Reading a nanobody interface on a DinB superfamily protein

The starting design was a nanobody of 119 residues, set against a DinB superfamily protein from Thalassoglobus. Every pose and outcome here reflects how a structure prediction saw the interface, and none was measured at the bench.

Target sequence, possibly a single domain: MDSTITAFRFTLSYAKDLVHDIDDADMAQMPHPGMNHPAWILGHLALGADFVSLLLGGELETDEQWMKTYGPGSQPIDDRSAYASKAELLSLMDQLYERAEKIASAATEEQLAGPNQTPFLVEQFPTVGDLLIHLLTTHPASHLGQLSAWRRCVGKKSVLGV

Starting nanobody: QVKLQESGGGLVQPGESLTLSCAVSVRNFSKTSVGWYRQAPGKQREMVASIFLFDYINYLDSVKGRFTVSRDNTKNTVKLQMNSLKPEDTAIYYCNAVRYGGGGPQRYWGQGTQVTVSS

Modelled complex:
């Protein structure tokens, strides 16, 4: 779990670096139809952190509208007004990542061995532990890869030189 | 205490409809994920329909367009409308609830109600 938490912290830091030079007005630009854009990605990752807390006994701090706008099955649109401000997204990510890290660091072997009690990816991640590793590492890594590709589509350089 | 009681099962002909209902006795129903599973003879139990938090609904592919799940938070009930029933839908149908918070998710089951679609 300690190395997983280290990776989770990195994904927050990397997310901030990836958006540091993106103006708030540009956060929902879609260079190609169906491409996930920075506003959606940040809100989706905030929700992912909120789900980490839910799986381990917390309650969701995001609401129904957040789930509809940023959640699984939502479709990003290029209407900037449909999405929260950059400052609000980053503030919520800070809050929810900090909470998720604390709860995940205290997770017991019994909690992690429990069955995945969500409708999400149950075949791929049959236990709480399987889903948590995904939510802490591979899920944010995948979406941050999408954000890095989005940067190149709009003429920006990569952050990590790759 | 969480208790679930199913009703509405029975014997029907192919193409007919049934409505299953489940009374859910739980302290905080609106913050509970609910749904329906089924188990045919000799088969593993499978999810048929679920309502996750904030009305996020998921269906088994083979029932999409034929079955509709709904919940009534004022009556603490979950319903499964089953249309265009097929012999393959024959199973014991179980109401299910997942309560979040309080140390982690906990899943509860009803006793089941038999649905039989004649071949």
């Amino acid at each position: 779990m300690d190395s997983t938490i280290t990776a989770f912290r990195f994904t927050l830091s990397y997310a901030k670096d990836l958006v540091h030079d993106i103006d708030d007005a540009d956060m929902a630009q879609m260079p190609h139809p169906g491409m996930n854009h920075p506003a959606w990605i940040l809100g989706h990752l905030a929700l992912g952190a909120d789900f980490v807390s839910l799986l381990l006994g917390g309650e969701l701090e995001t609401d129904e509208q957040w789930m509809k706008t940023y959640g699984p099955g939502s479709q990003p649109i290029d209407d900037r007004s449909a999405y929260a401000s950059k400052a609000e997204l980053l503030s919520l990510m800070d809050q929810l990542y900090e909470r998720a890290e604390k709860i995940a660091s205290a997770a017991t072997e019994e909690q992690l061995a429990g069955p995945n009690q969500t409708p999400f990816l149950v075949e791929q991640f049959p236990t709480v532990g399987d889903l948590l590793i995904h939510l802490l590492t591979t899920h944010p890594a995948s979406h941050l890869g999408q954000l890095s590709a989005w940067r190149r589509c709009v003429g920006k350089k990569s952050v990590l030189g790759v | 205490q969480v208790k679930l009681q199913e009703s509405g099962g029975g014997l029907v002909q192919p193409g007919e409809s049934l409505t299953l209902s489940c009374a859910v006795s739980v302290r905080n129903f609106s913050k509970t994920s609910v749904g329906w599973y089924r188990q045919a003879p000799g088969k593993q139990r499978e999810m048929v329909a679920s309502i996750f938090l904030f009305d996020y609904i998921n269906y088994l592919d083979s029932v999409k367009g034929r079955f509709t799940v709904s919940r009534d938070n004022t009556k603490n009930t979950v319903k499964l409308q089953m249309n265009s029933l097929k012999p393959e839908d024959t199973a014991i149908y179980y109401c299910n609830a997942v309560r979040y918070g309080g140390g982690g998710p906990q899943r509860y089951w009803g006793q089941g109600t038999q649905v039989t679609v004649s071949s």

Residues are numbered sequentially along each chain, not by an antibody scheme, and all swaps were in the binder. The nanobody sat on two of its loops. In CDR2, Phe52, Leu53, Phe54 and Tyr56 covered a largely hydrophobic target surface that included Phe51, Leu54, Leu60, Met67, Pro72, Pro119 and Phe120, while the binder's Asp55 lay near the like charge of target Glu64. In CDR3, Tyr100, Pro105 and Arg107 gathered around the target's Leu54, Leu55 and Gln117. Each design was built on the incumbent, the best one so far, and compared with it.

The first design was Gly101Thr/Arg107Gln. Gly101 had grazed the target's Gly57 and Gly58, and Arg107 had lain against target Gln117 and hydrogen-bonded to it. Following these swaps, the complex showed impaired predicted binding. No reliable pose emerged, so either a branched side chain at 101 or the shortening at 107 could have been responsible.

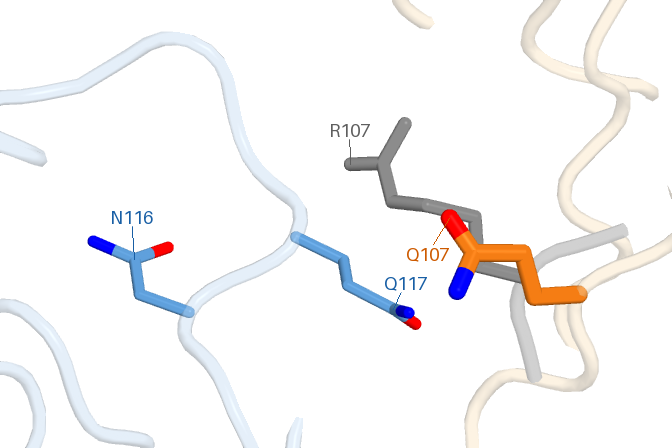
Arg107Gln beside target Asn116 and Gln117, with the old side chain in gray, the new one in orange and the target's residues in blue. Throughout, dashed lines are the polar contacts of just the one model drawn; the text counts only contacts that most of the models share.

Next came Gly101His alone, at the same glancing contact with the target's Gly57 and Gly58. The model suggested that it left affinity far lower than before, and could not place the binder with any certainty. In this background the loop may have had trouble accommodating a ring, or giving up the backbone freedom of glycine.

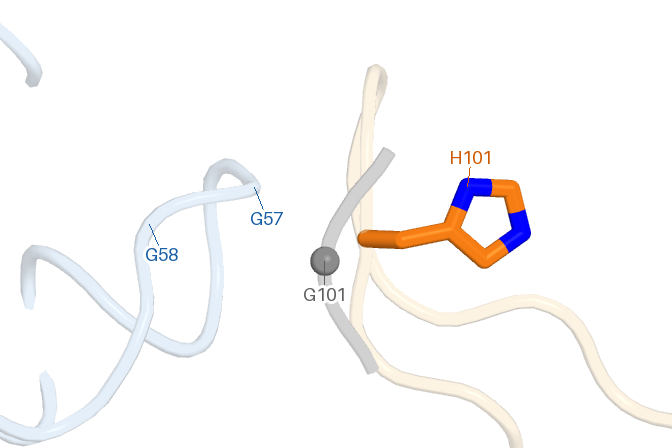
Gly101His with target Gly57 and Gly58.

The third design changed CDR2 with Asn58Ser, where the asparagine had only brushed target Pro119. The predicted outcome was an improvement. Serine brushed the same proline just as lightly, so the contacts did not explain the gain. This design became the incumbent.

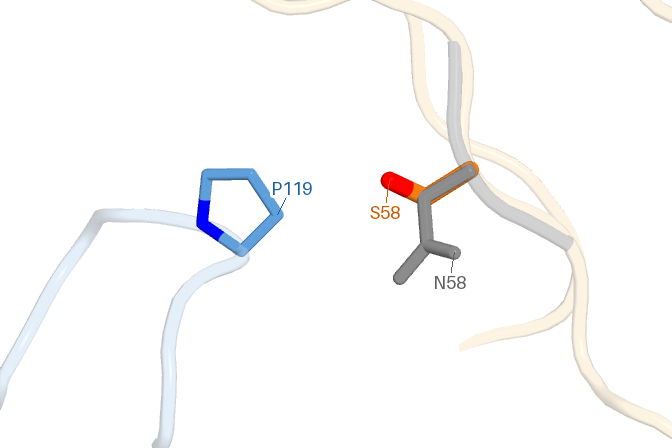
Asn58Ser with target Pro119.

Gly101His/Gly104Gln then replaced two CDR3 glycines, which had skimmed the target stretch from Leu55 to Gly58. The result was likely on par with the incumbent. His101 lay lightly against target Glu59, and Gln104 packed on target Gln111, hydrogen-bonding to its side chain and backbone. The binder's Phe52 picked up target Leu54, while Arg107 stopped packing on target Gln117, so gains and losses may have cancelled. Histidine at 101 was evidently tolerable in this company, but neither swap was kept.

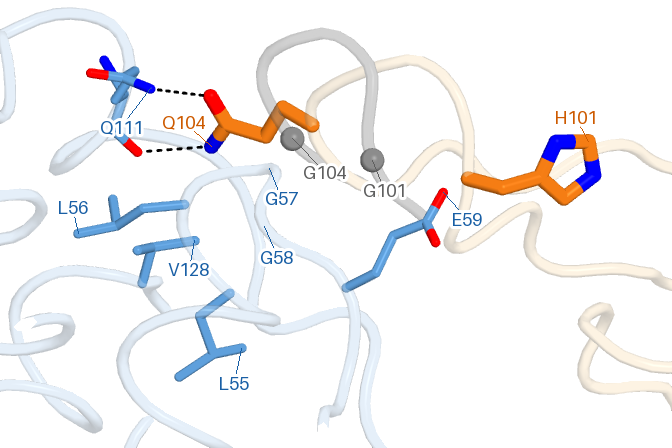
Gly101His and Gly104Gln with target residues including Leu55, Gly57, Gly58, Glu59 and Gln111.

In Tyr56Arg, the residue replaced had rested on the target's Pro72 and Phe120. Predicted binding was sharply diminished, and the complex had no well-defined arrangement. Proline and phenylalanine make good partners for an aromatic ring, and a flexible, charged chain was probably a poor substitute.

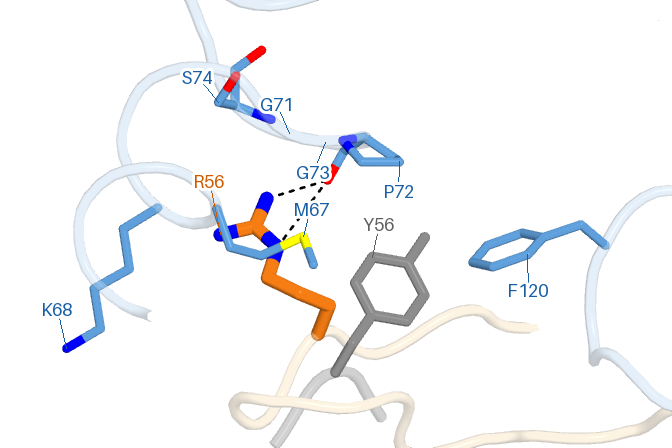
Tyr56Arg with target residues including Met67, Lys68, Pro72 and Phe120.

The sixth design was Tyr100Trp/Gly101His. Tyr100 had packed on target Leu54 and hydrogen-bonded to the backbone of target Gln117, with Gly101 still near the target's glycine pair. The effect on modelled binding was favorable. Trp100 gave up the hydrogen bond but spread across the target's Leu54, Gln117 and Thr118, and His101 just reached target Glu59. The binder's Val98 gained contact with target Gln117, while Pro105 left target Leu55. The broader indole ring was a plausible source of the gain, though it was not tested alone. Both swaps were carried forward.

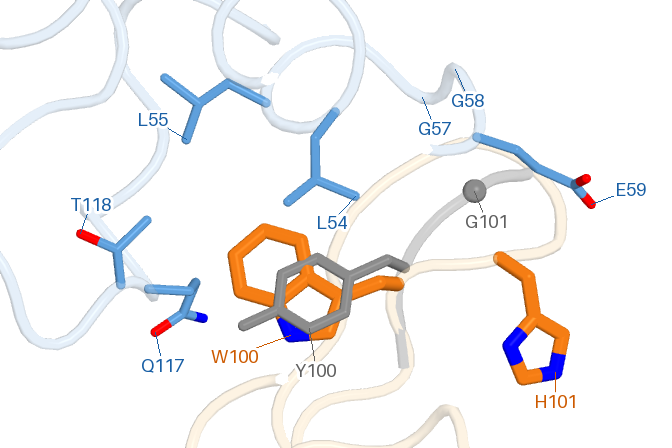
Tyr100Trp and Gly101His with target residues including Leu54, Glu59, Gln117 and Thr118.

Ser50Trp/Pro105Tyr followed. Ser50 had made only faint contact with target Pro119, and Pro105 had sat against target Gln117. After the swaps, predicted binding was severely impaired, with no dependable pose. Two large rings may have crowded the interface, or the loop may have missed its proline; the pair could not be separated.

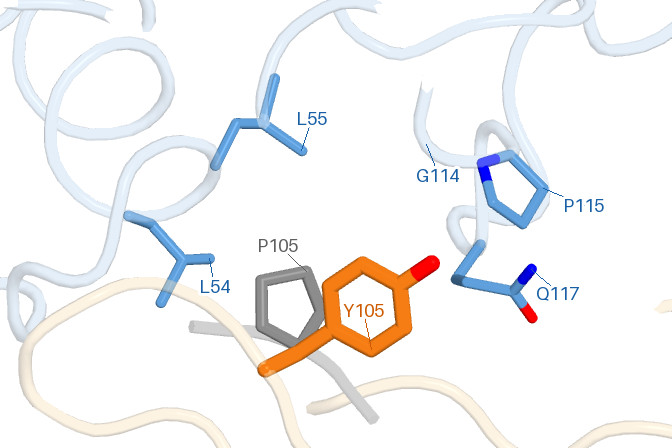
Pro105Tyr with target residues including Leu54, Leu55, Pro115 and Gln117.

Val98Ser/Gly103Leu altered a valine that leaned on target Gln117 and a glycine at the edge of target Gly57. The model put affinity much lower than before and found no convincing placement. Lost nonpolar packing at 98 and added bulk at 103 were both reasonable suspects.

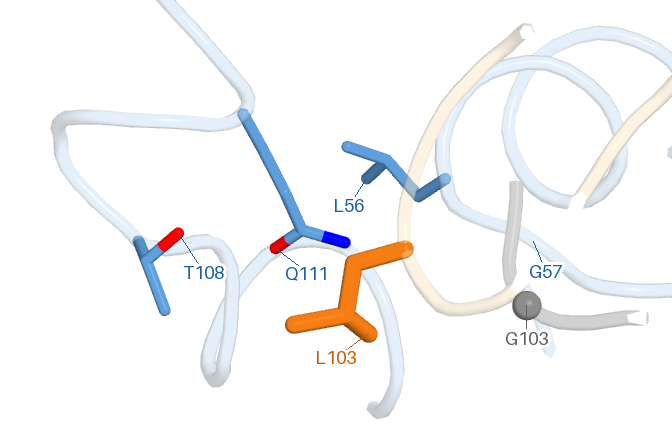
Gly103Leu, laid onto the earlier design's pose, with target Leu56, Gly57, Thr108 and Gln111.

The ninth design made two changes, Tyr56Glu/Arg107Trp. In the incumbent, Tyr56 covered the target's Met67, Pro72, Pro119 and Phe120, and Arg107 packed on target Gln117 and hydrogen-bonded to its side chain and backbone. The computed outcome was a steep decline, and the pose became uncertain. A carboxylate on that nonpolar patch would be expected to do badly, in keeping with Tyr56Arg, but the tryptophan may have contributed too.

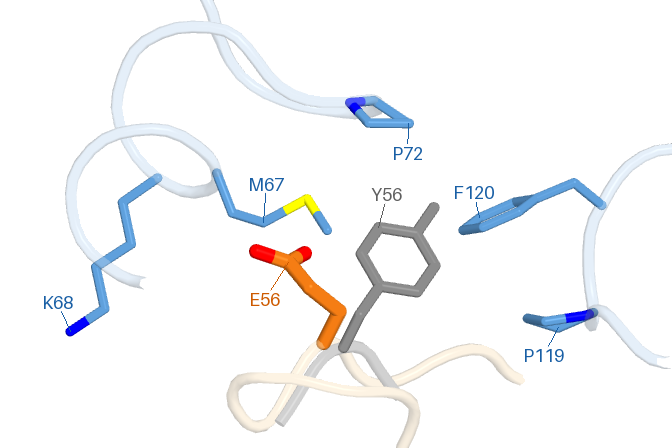
Tyr56Glu with target Met67, Lys68, Pro72, Pro119 and Phe120.

Phe52Gly removed a ring that lay among the target's Phe51, Leu54, Pro119 and Phe120. This was likely a far poorer binder than the incumbent, and it did not settle into a clear position. The ring had bridged a target helix and a neighboring loop, so deleting it probably left a hole in the hydrophobic center, and may also have loosened CDR2.

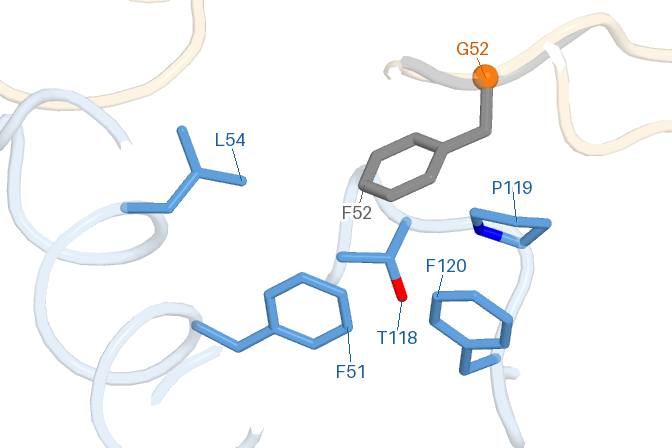
Phe52Gly, laid onto the earlier design's pose, with target Phe51, Leu54, Thr118, Pro119 and Phe120.

Trp100Gln/Arg107Lys changed the indole spanning the target's Leu54, Gln117 and Thr118, along with the arginine bonded to that glutamine. Predicted binding was greatly diminished. Gln100 hydrogen-bonded to the backbone of target Leu54 and Gly58 and packed on target Gly57, while Lys107 stayed against target Gln117 without hydrogen bonds. Elsewhere, the binder's Tyr56 and Gly103 gained hydrogen bonds and Pro105 regained target Leu55, but Phe54 lost target Thr62 and Val98 lost target Gln117. Even parting binder Asp55 from target Glu64 did not rescue the design. Scattered polar contacts apparently could not replace the indole's packing and the arginine's bonds.

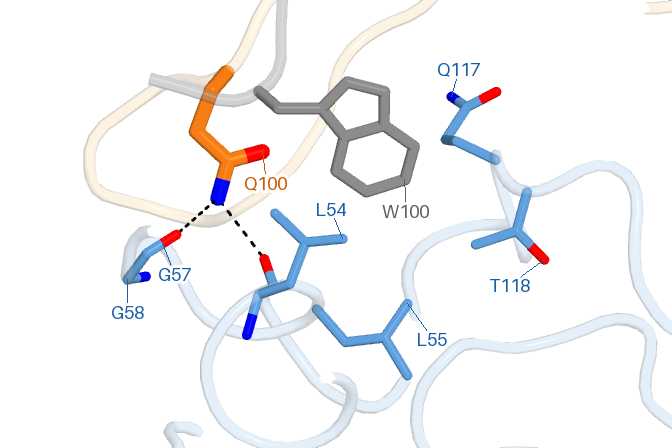
Trp100Gln with target residues including Leu54, Gly57, Gly58, Gln117 and Thr118.

In Leu53Arg/Gly103Asn, the leucine had nestled against the target's Leu54 and Leu60, and the glycine had grazed target Gly57. The predicted effect was strongly detrimental, leaving no trustworthy pose. A charge between two leucines looked costly, although this design could not distinguish that from a need for glycine at 103.

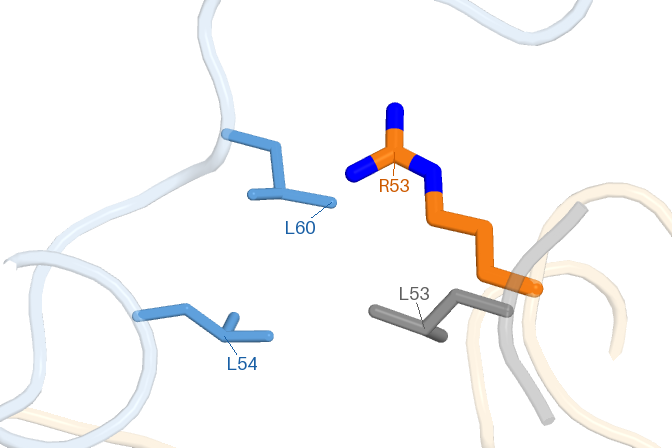
Leu53Arg, laid onto the earlier design's pose, with target Leu54 and Leu60.

Then came Gly102Asp/Arg107Gly. Gly102 had no consistent partner on the target, whereas Arg107 still packed on and hydrogen-bonded to target Gln117. Following these swaps, the complex showed improved predicted binding. Asp102 lay only lightly against target Glu59, Gly107 bonded to target Gln117 through its own backbone, and the binder's Pro105 stopped packing there. Thinner contacts and two neighboring acids hardly explained the gain; perhaps moving a glycine along the loop let CDR3 sit more comfortably. Arginine was clearly dispensable here, and this design became the incumbent.

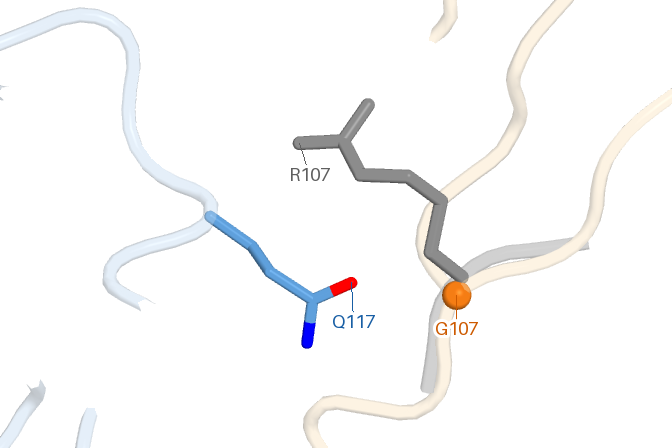
Arg107Gly with target Gln117.

Leu53Arg was next made by itself, again replacing the leucine against the target's Leu54 and Leu60. The model suggested far lower affinity than before and offered no stable placement. This time the arginine alone was enough, which supported the idea that the leucine pair wanted a nonpolar partner.

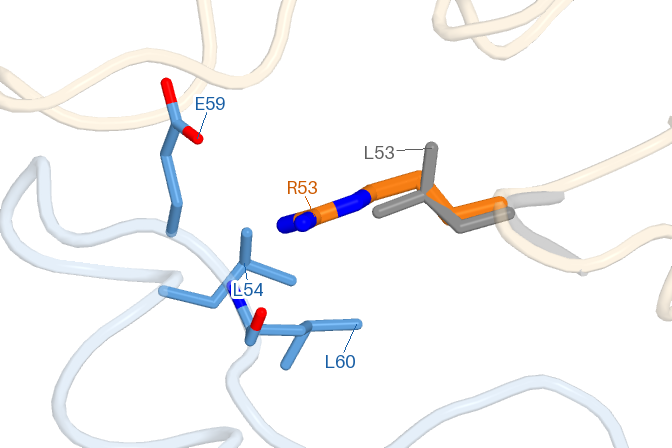
Leu53Arg, laid onto the earlier design's pose, with target Leu54, Glu59 and Leu60.

Tyr56Phe/Pro105Ala changed the ring on the target's Met67, Pro72 and Phe120, and a proline now only loosely touching the target's Leu54, Leu55 and Gln117. The predicted outcome was a decline. Phe56 kept the same partners, and Ala105 packed on target Gln117 and made a backbone hydrogen bond to it, so the contacts gave no reason for the drop. The tyrosine's hydroxyl or the proline's rigidity may have mattered.

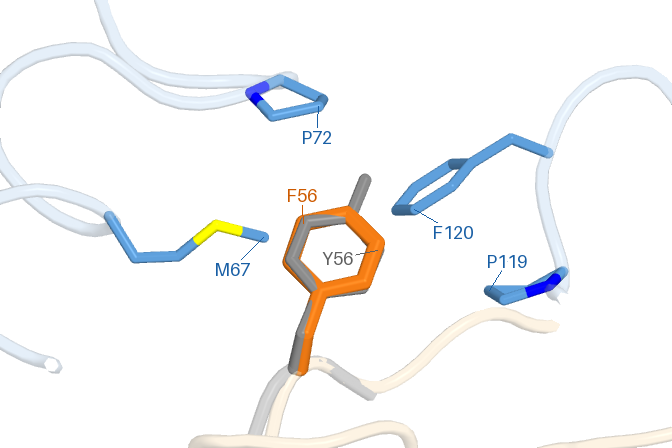
Tyr56Phe with target Met67, Pro72, Pro119 and Phe120.

The best design overall was therefore the thirteenth, carrying Asn58Ser/Tyr100Trp/Gly101His/Gly102Asp/Arg107Gly. It was predicted to bind far better than the start, through a well-defined interface.

Final nanobody: QVKLQESGGGLVQPGESLTLSCAVSVRNFSKTSVGWYRQAPGKQREMVASIFLFDYISYLDSVKGRFTVSRDNTKNTVKLQMNSLKPEDTAIYYCNAVRWHDGGPQGYWGQGTQVTVSS

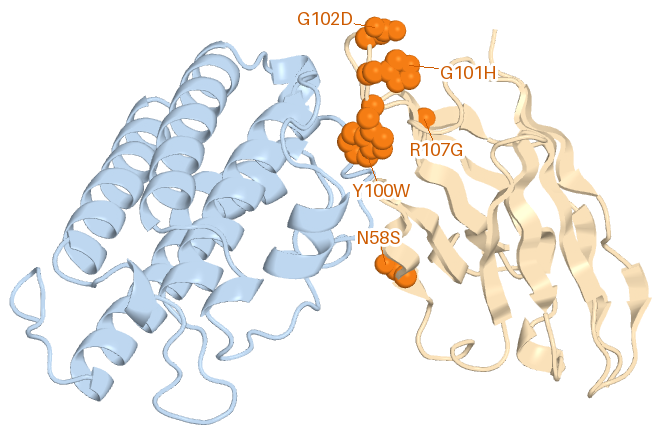
The whole final complex, with the target in pale blue, the binder in pale orange and the side chains that differ from the start as orange spheres.

For this target, the predictions favored a hydrophobic CDR2: Phe52 on the target's Thr118, Pro119 and Phe120, Leu53 against its Leu54 and Leu60, and Tyr56 over its Met67, Pro72 and Phe120. The binder's Phe54 also packed broadly, from target Leu60 to Met67, but was never varied, nor was Asp55, which remained near target Glu64. Serine was preferred to asparagine at binder position 58. In CDR3, the favored arrangement had Trp100 across the target's Leu54, Leu55, Gln117 and Thr118, Val98 against its Gln117, and the backbones of Gly104 and Gly107 hydrogen-bonded to its Gly57 and Gln117, respectively. His101 and Asp102 arrived with other swaps, so their own worth stayed uncertain, and histidine had fared badly alone in the starting design.

The predictions argued most clearly against putting a charge at binder position 53 or 56, or stripping the ring from 52. More tentatively, since the evidence came from paired swaps, they discouraged a small polar residue at 98, glutamine at 100, bulk at 50, and replacing Gly103 or Pro105. Extra hydrogen bonds did not reliably improve modelled binding, and the designs that advanced all kept the nonpolar CDR2 side chains and an aromatic ring at 100.